A binder to this site on the DUF3870 domain-containing protein from unclassified Candidatus Frackibacter faces a mixed chemical problem. Aromatic and aliphatic side chains lie among charged ones across strands, a loop and a helical face, and covering the greasy parts risks burying charges without partners.

Target sequence: MKRTIFFTSYAKLPSNTTANNLYDVLACVVEVEKETGVIVDADCTLATELSRDFVKRLLKGYNLLNDFPEVINEIEERYCGNADKALITAVKKISAQYQSYISN

Starting nanobody: QVQLVESGGGLAKPGGSLRLSCVATGTVLMIAERGWYRQAPGKDRELVAEIDGGGVTTYADSVKGRFTISRDDAKNAVYLQMSDLKSEDTAVYYCNIDELIYIGSPFRLIEYWGQGTRVTVSS

In silico complex, binder last:
Amino acid sequence: MKRTIFFTSYAKLPSNTTANNLYDVLACVVEVEKETGVIVDADCTLATELSRDFVKRLLKGYNLLNDFPEVINEIEERYCGNADKALITAVKKISAQYQSYISN
Amino acid sequence: QVQLVESGGGLAKPGGSLRLSCVATGTVLMIAERGWYRQAPGKDRELVAEIDGGGVTTYADSVKGRFTISRDDAKNAVYLQMSDLKSEDTAVYYCNIDELIYIGSPFRLIEYWGQGTRVTVSS
């Protein structure tokens, strides 16, 4: 098995509190094959197991460098929850982290 | 209570440079991100640059190659070096820190914002 690296990102969820500047957060994590950028595993802090498993299936196998627009399109088309924009933001941040990692 | 104080704004000519500084007072335990946003009159606030806890930077396309975000953890500071300034960079610039906190849930954020510093680029 090739070496993998682990990335974590956070995105703000739509607030349902009246407290100023306090947000619930979607956390997303991916395990990525170091040399290829292929997602080998993923998880997130969505409330239900079905939602977490769906996101895992959606992301697994994509290449963070080559397939990034396709991943965003898949989320937009297939994830119809109110966390869809947060999930997109979290995945964009993970892609930026991987790109920074391989440039060092 | 955390307060963010921006400085370094002012008047610049096209092609010029400015350095913005933002210093946080108080204790921030877990910083998810530090950033600079800007708002021109009549427009929405937009991200300019951000730097996360691991030092990963992200820039708006309109400023890539001209602006550099950096931080100094010892001084509780974040900086924006602006070079090759253009008239479209005219805006109020806001410092932001997102603190990740655990209050009964490990995944909440508090946004802290400065009051803004004005940057004007004109010939």

All structures and binding effects described here are computed predictions, with no laboratory measurement behind them. Numbering is sequential along each chain, not by an antibody scheme. Changed residues belong to the nanobody, and the partners they touch belong to the target. Each candidate is made from, and compared with, the best design so far, called the incumbent.

## Candidate 1

Val56 to Ser in CDR2 accompanies Leu100 to Ile and Phe107 to Asn in CDR3. Val56 rests on the target's helical Ala96, Gln97 and Ser100, Leu100 on Tyr10, and Phe107 on Tyr10 and Val25. Predicted binding is weaker. No reliable pose emerges, though two polar replacements plausibly cost hydrophobic packing.

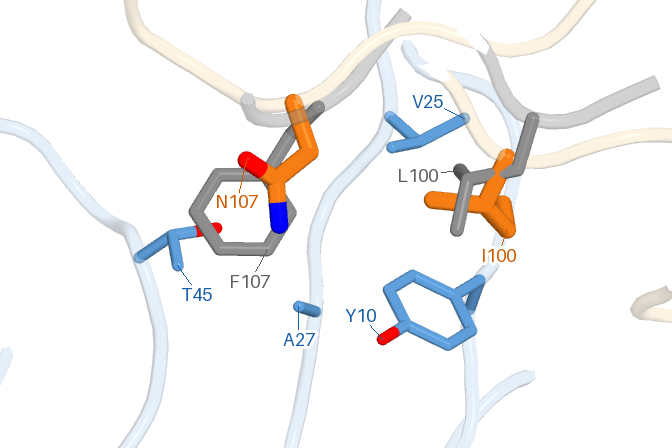
Phe107 to Asn and Leu100 to Ile near target Tyr10 and Val25, with old side chains gray, new ones orange and target residues blue. Here and below, any dashes link polar atoms that lie close in one sampled model; the discussion ignores those that don't recur across predictions.

## Candidate 2

Asp98 to Arg reverses a CDR3 charge paired with target Lys12, while Leu100 to Phe enlarges a neighbor of Tyr10. This is a poorer predicted binder. Its placement is uncertain, but arginine may repel the lysine.

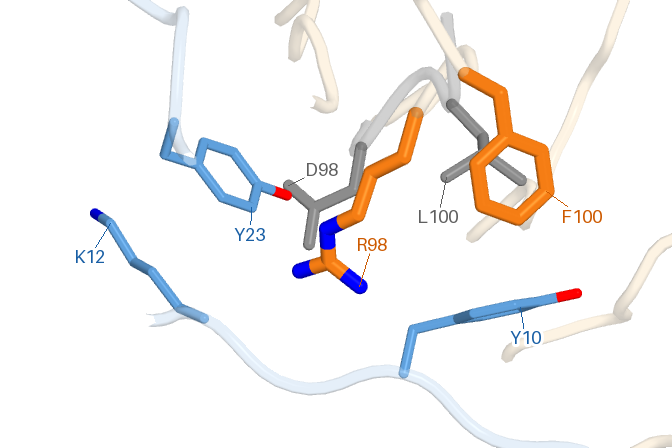
Leu100 to Phe and Asp98 to Arg beside target Tyr10, Lys12 and Tyr23.

## Candidate 3

Glu33 to Leu removes CDR1's salt bridge to target Lys93, and Leu109 to Ile reshapes a CDR3 side chain touching Lys12, Tyr23 and Val25. The pair is predicted to be harmful. Without a dependable pose, the lost charge is only a suspected cause.

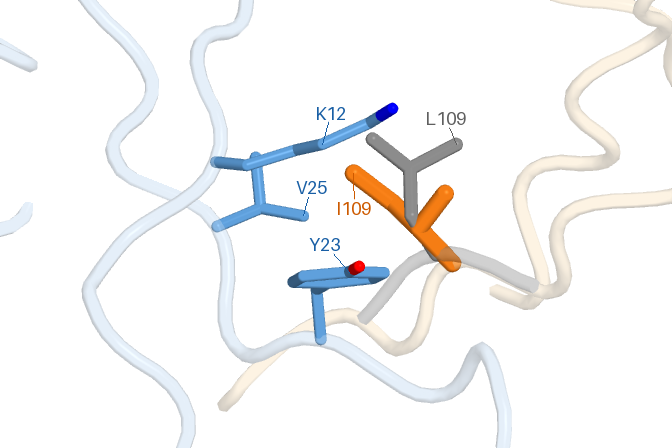
Leu109 to Ile, overlaid on the incumbent's pose, with target Lys12, Tyr23 and Val25.

## Candidate 4

Leu109 to Ile returns, now with Asp52 to Leu at a CDR2 position that only grazes target Gln97. The candidate is expected to be a stronger binder and becomes the incumbent. Leu52 lies against Lys93, and Ile109 meets Tyr10 and Val25 while keeping its backbone hydrogen bond to Tyr23. Nanobody Ala32 and Glu33 reach Tyr10 as Leu100 leaves it. Leucine may suit the lysine's hydrocarbon stem, although neither change is isolated.

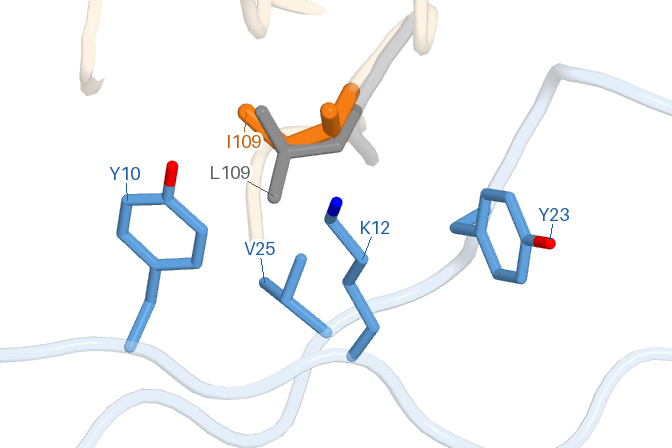
Leu109 to Ile among target Tyr10, Lys12, Tyr23 and Val25.

## Candidate 5

The changes are Arg108 to Tyr, Ile109 to Phe and Ile110 to Ser. Arg108 pairs with target Asp24 and touches Leu22 and Tyr23, Ile109 sits on Tyr10 and Val25, and Ile110 skims Asn21 and Leu22. Predicted binding is far weaker. The complex cannot be placed confidently, but a lost salt bridge and crowding by phenylalanine are both plausible.

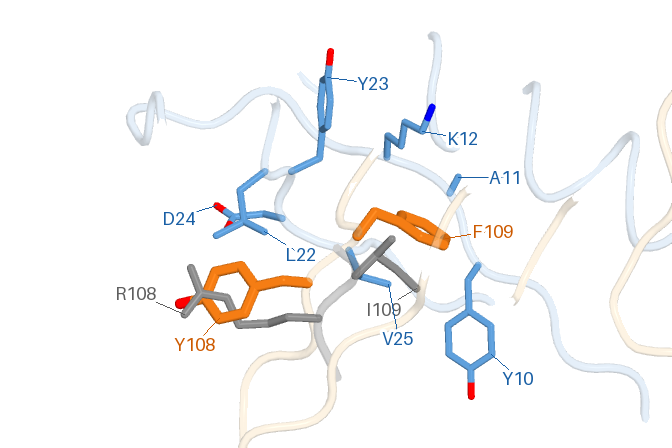
Ile109 to Phe and Arg108 to Tyr near target Tyr10, Tyr23, Asp24 and Val25.

## Candidate 6

In CDR1, Met30 to Arg alters a residue with no steady partner, and Glu33 to Asp shortens the acid touching target Tyr10 and Lys93. Together they are predicted to stabilize the complex, and both carry forward. Asp33 keeps the salt bridge and adds a backbone hydrogen bond to Tyr10, which nanobody Asp98 now also touches. Arg30 remains unengaged, suggesting that the shorter acid fits better.

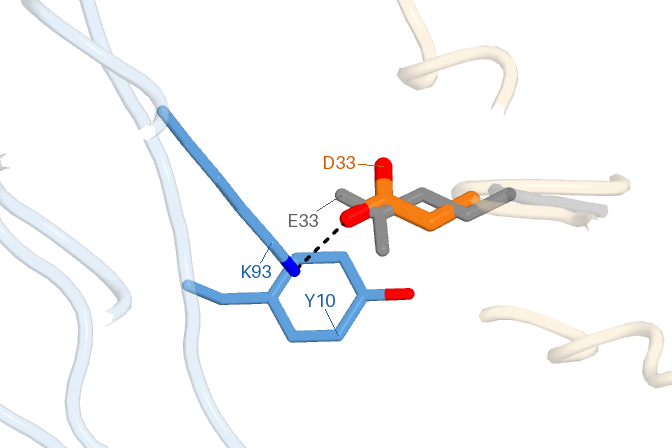
Glu33 to Asp with target Tyr10 and Lys93.

## Candidate 7

Ala32 to Leu, beside target Tyr10, joins Arg108 to Ile and Glu111 to Asp, at the partners of Asp24 and Lys12 respectively. The result is a much poorer predicted binder. Leu32 still touches Tyr10, but nanobody Phe107 and Ile109 lose it. Ile108 cannot pair with Asp24, and Asp111 keeps its salt bridge but drops a hydrogen bond to Tyr23. Any of these losses could contribute.

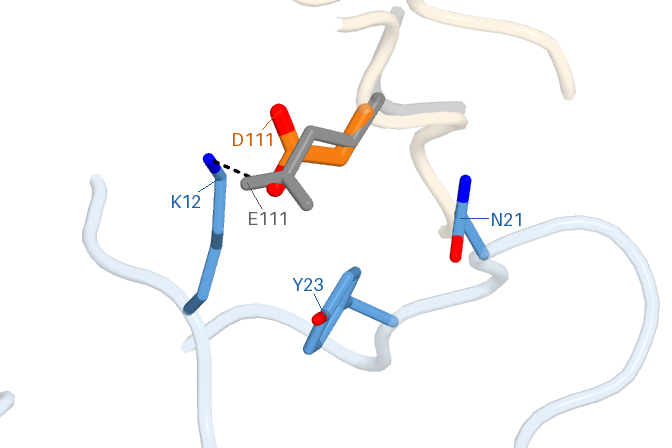
Glu111 to Asp beside target Lys12, Asn21 and Tyr23.

## Candidate 8

This candidate combines Thr58 to Met in CDR2 with Arg108 to Lys and Ile110 to Arg. Arg108 pairs with target Asp24, whereas Thr58 hardly reaches Ala96 and Ile110 only brushes the loop from Asn20 to Leu22. Predicted binding is stronger, making this the incumbent. Met58 lies across Lys92, Lys93 and Ala96, Lys108 preserves the salt bridge, and Arg110 rests on Leu22 and hydrogen-bonds to Asn20's backbone. The longer side chains at 58 and 110 probably span gaps.

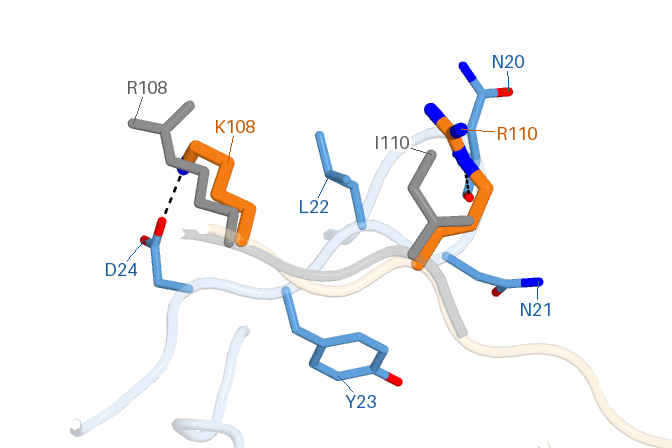
Arg108 to Lys and Ile110 to Arg along the target loop from Asn20 to Asp24.

## Candidate 9

Val56 to Ile, on the target's helical face, comes with Ile103 to Tyr, at the fringe of Leu22, and Pro106 to Ile, against Thr45. The set is predicted to destabilize the complex. Ile56 keeps its partners and Tyr103 engages Leu22, but Ile106 loses Thr45 and CDR1 leaves Tyr10. Proline's contact or rigidity may matter.

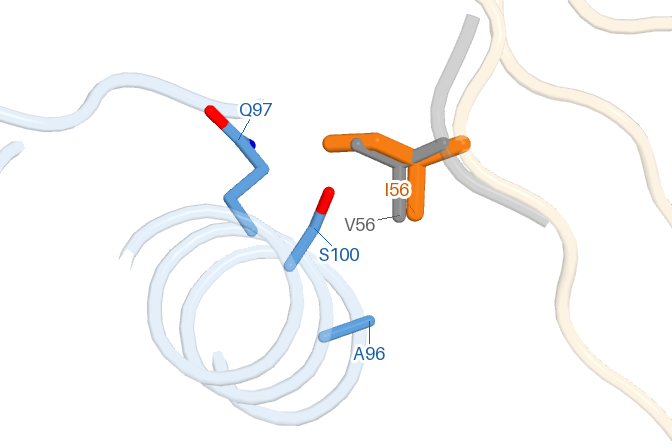
Val56 to Ile with target Ala96, Gln97 and Ser100.

## Candidate 10

Asp33 to Lys reverses the charge facing target Lys93, and Ile109 to Asn puts an amide where isoleucine touches Tyr10, Lys12 and Val25. This is expected to be a far weaker binder. Lys33 makes only glancing contact, and nanobody Asp98 also loses its salt bridge. Asn109 gains a hydrogen bond to Tyr23, apparently too little to offset the lost charge pairs and packing.

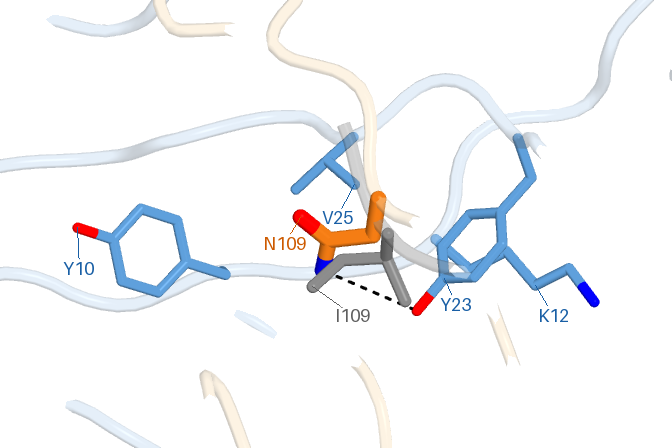
Ile109 to Asn among target Tyr10, Lys12, Tyr23 and Val25.

## Candidate 11

Three acids change: Asp33 to Leu, Asp98 to Glu and Glu99 to Asp. The first two hydrogen-bond to target Tyr10 and pair with Lys93 and Lys12 respectively, while the third has no steady partner. Predicted binding is weaker. Leu33 and Glu98 scarcely reach their lysines and Asp99 stays free, so the missing salt bridges are a likely cause.

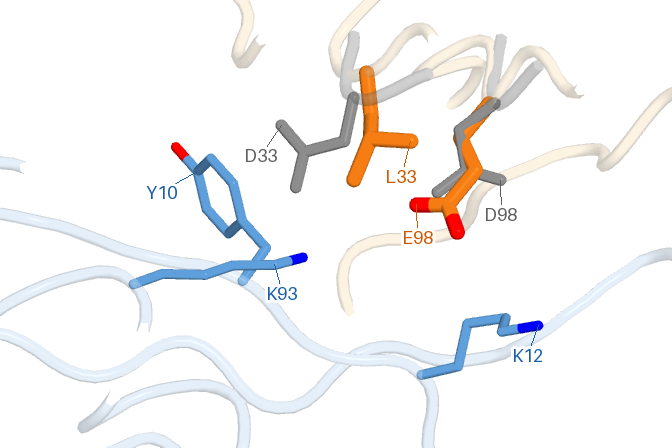
Asp98 to Glu and Asp33 to Leu near target Tyr10, Lys12 and Lys93.

## Candidate 12

Asp98 to Phe replaces the acid linking target Tyr10 and Lys12, and Pro106 to Thr replaces the ring on Thr45. The combination is predicted to be harmful. Phe98 merely grazes Lys93, and Thr106 finds no lasting contact. Nanobody Leu100 gains Tyr10 and Val25, but that packing seems unable to compensate.

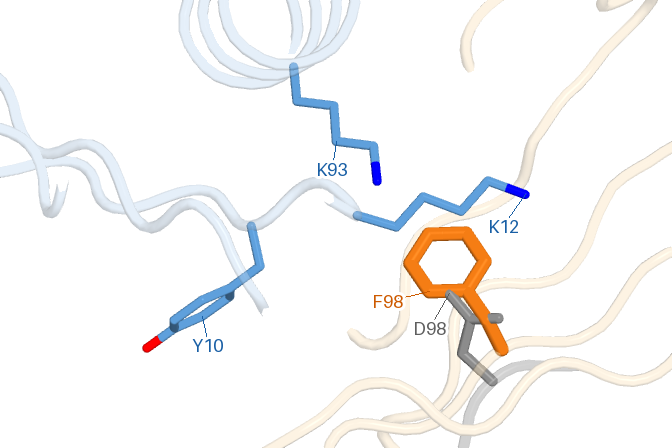
Asp98 to Phe with target Tyr10, Lys12 and Lys93.

## Candidate 13

Gly54 to Ser and Tyr102 to Leu alter residues without steady contacts, while Val56 to Ala trims a side chain on target Ala96, Gln97 and Ser100. Predicted binding is about the same, and the incumbent stays. Ser54 picks up Gln97, perhaps balancing Ala56's loss of Ser100, and Leu102 remains free. CDR1 loses Tyr10 at no evident cost.

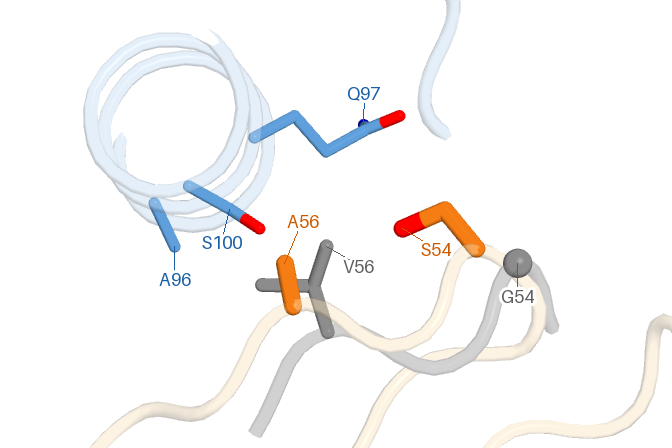
Val56 to Ala and Gly54 to Ser beside target Ala96, Gln97 and Ser100.

## Candidate 14

Pro106 to Asn changes the contact with target Thr45, while Phe107 to Tyr and Ile109 to Lys change residues covering Tyr10 and Val25. This is a poorer predicted binder. Asn106 disengages and Tyr107 loses Val25. Lys109 keeps its packing and bonds to Tyr10's backbone, but sits close to Lys93, where repulsion is likely.

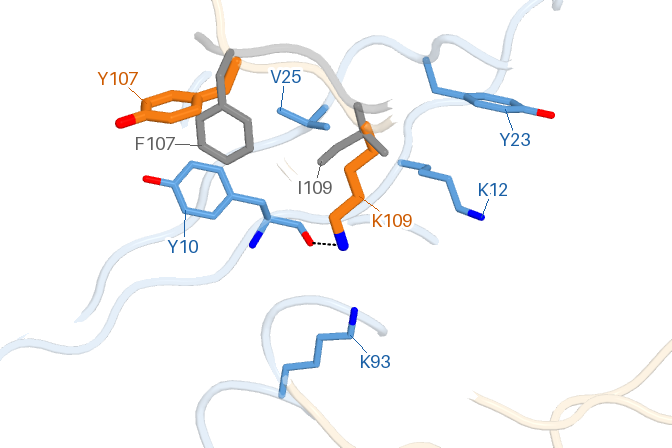
Ile109 to Lys and Phe107 to Tyr near target Tyr10, Val25 and Lys93.

## Candidate 15

Asp98 to Tyr, Pro106 to Leu and Arg110 to Tyr replace partners of target Lys12, Thr45 and Asn20 respectively. They are predicted to destabilize the complex greatly. No trustworthy pose shows why, though tyrosine cannot reproduce the aspartate's salt bridge.

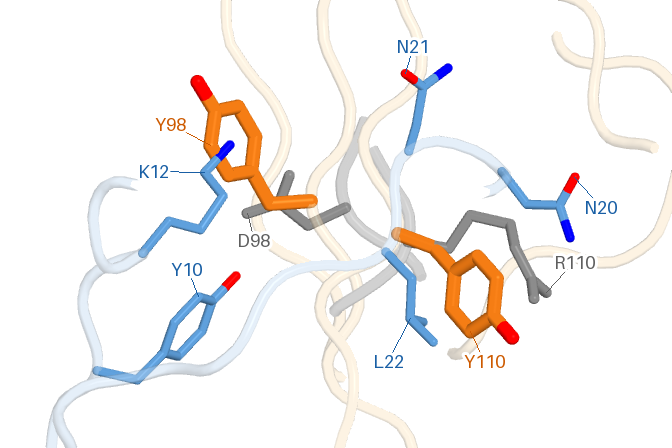
Asp98 to Tyr and Arg110 to Tyr, overlaid on the incumbent's pose, with target Tyr10, Lys12, Asn20 and Leu22.

## Candidate 16

Gly54 to Ser and Val56 to Ala recur by themselves, at the free glycine and the valine on the target's helical face. They are predicted to be harmless, with no clear gain, and are not kept. Contact again grows at Gln97 and disappears at Ser100, suggesting a tolerant edge.

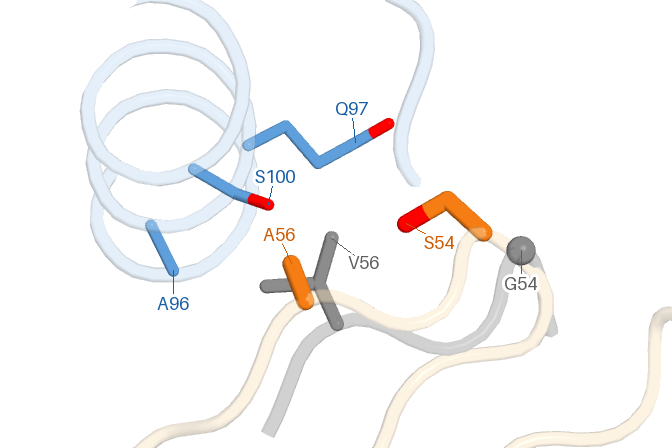
Val56 to Ala and Gly54 to Ser with target Ala96, Gln97 and Ser100.

## Candidate 17

Asp98 to Glu lengthens the acid at target Tyr10 and Lys12, and Ser105 to Gly alters an unengaged CDR3 residue. Predicted binding is essentially unchanged, so the incumbent remains. Gly105 stays free, and Glu98 keeps the salt bridge. Both Glu98 and CDR1 lose Tyr10 while nanobody Leu100 gains it, so charge appears more important at 98 than exact length.

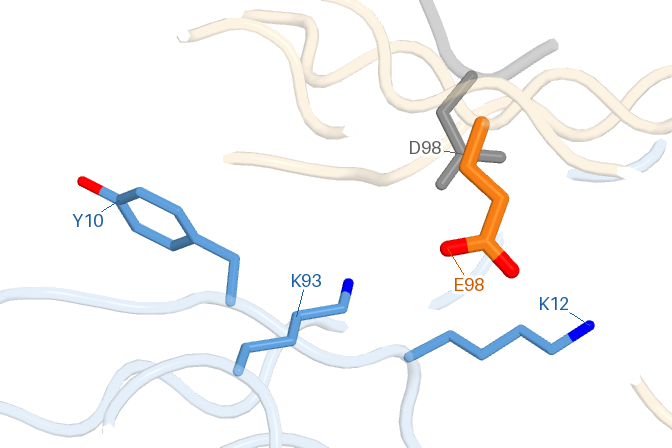
Asp98 to Glu near target Tyr10, Lys12 and Lys93.

## The resulting design

Candidate 8 is the best overall and a far better predicted binder than the start, with a moderately confident modelled interface. It carries Met30 to Arg, Glu33 to Asp, Asp52 to Leu, Thr58 to Met, Arg108 to Lys, Leu109 to Ile and Ile110 to Arg.

Final sequence: QVQLVESGGGLAKPGGSLRLSCVATGTVLRIADRGWYRQAPGKDRELVAEILGGGVTMYADSVKGRFTISRDDAKNAVYLQMSDLKSEDTAVYYCNIDELIYIGSPFKIREYWGQGTRVTVSS

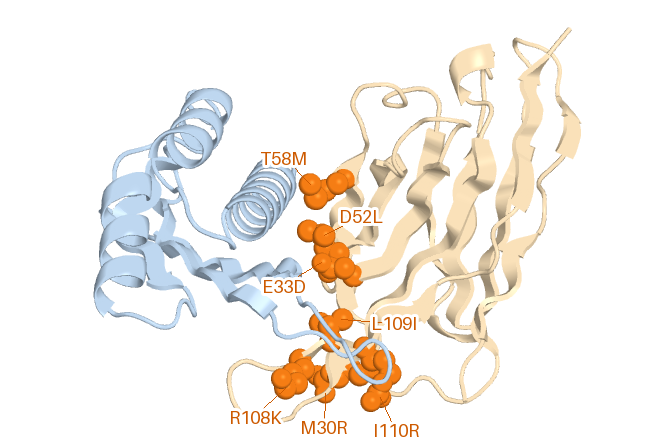
The whole final complex, with the target pale blue, the nanobody pale orange and side chains that differ from the start as orange spheres.

Because changes come in groups, individual preferences are inferences. The predictions favor acids at nanobody positions 33, 98 and 111, facing target Lys93 and Lys12, and a base at 108 facing Asp24. They favor Phe107 and Ile109 over target Tyr10 and Val25, with backbone hydrogen bonds from 109 and 111 to Tyr23 and Asn21. Hydrophobic Leu52 and Met58 suit the helical face, Arg110 reaches the loop backbone, and Pro106 covers Thr45, while 54 and 56 tolerate small residues.

The predictions argue against removing or reversing the paired charges, replacing Pro106, or putting an aromatic, polar or positively charged side chain at 109.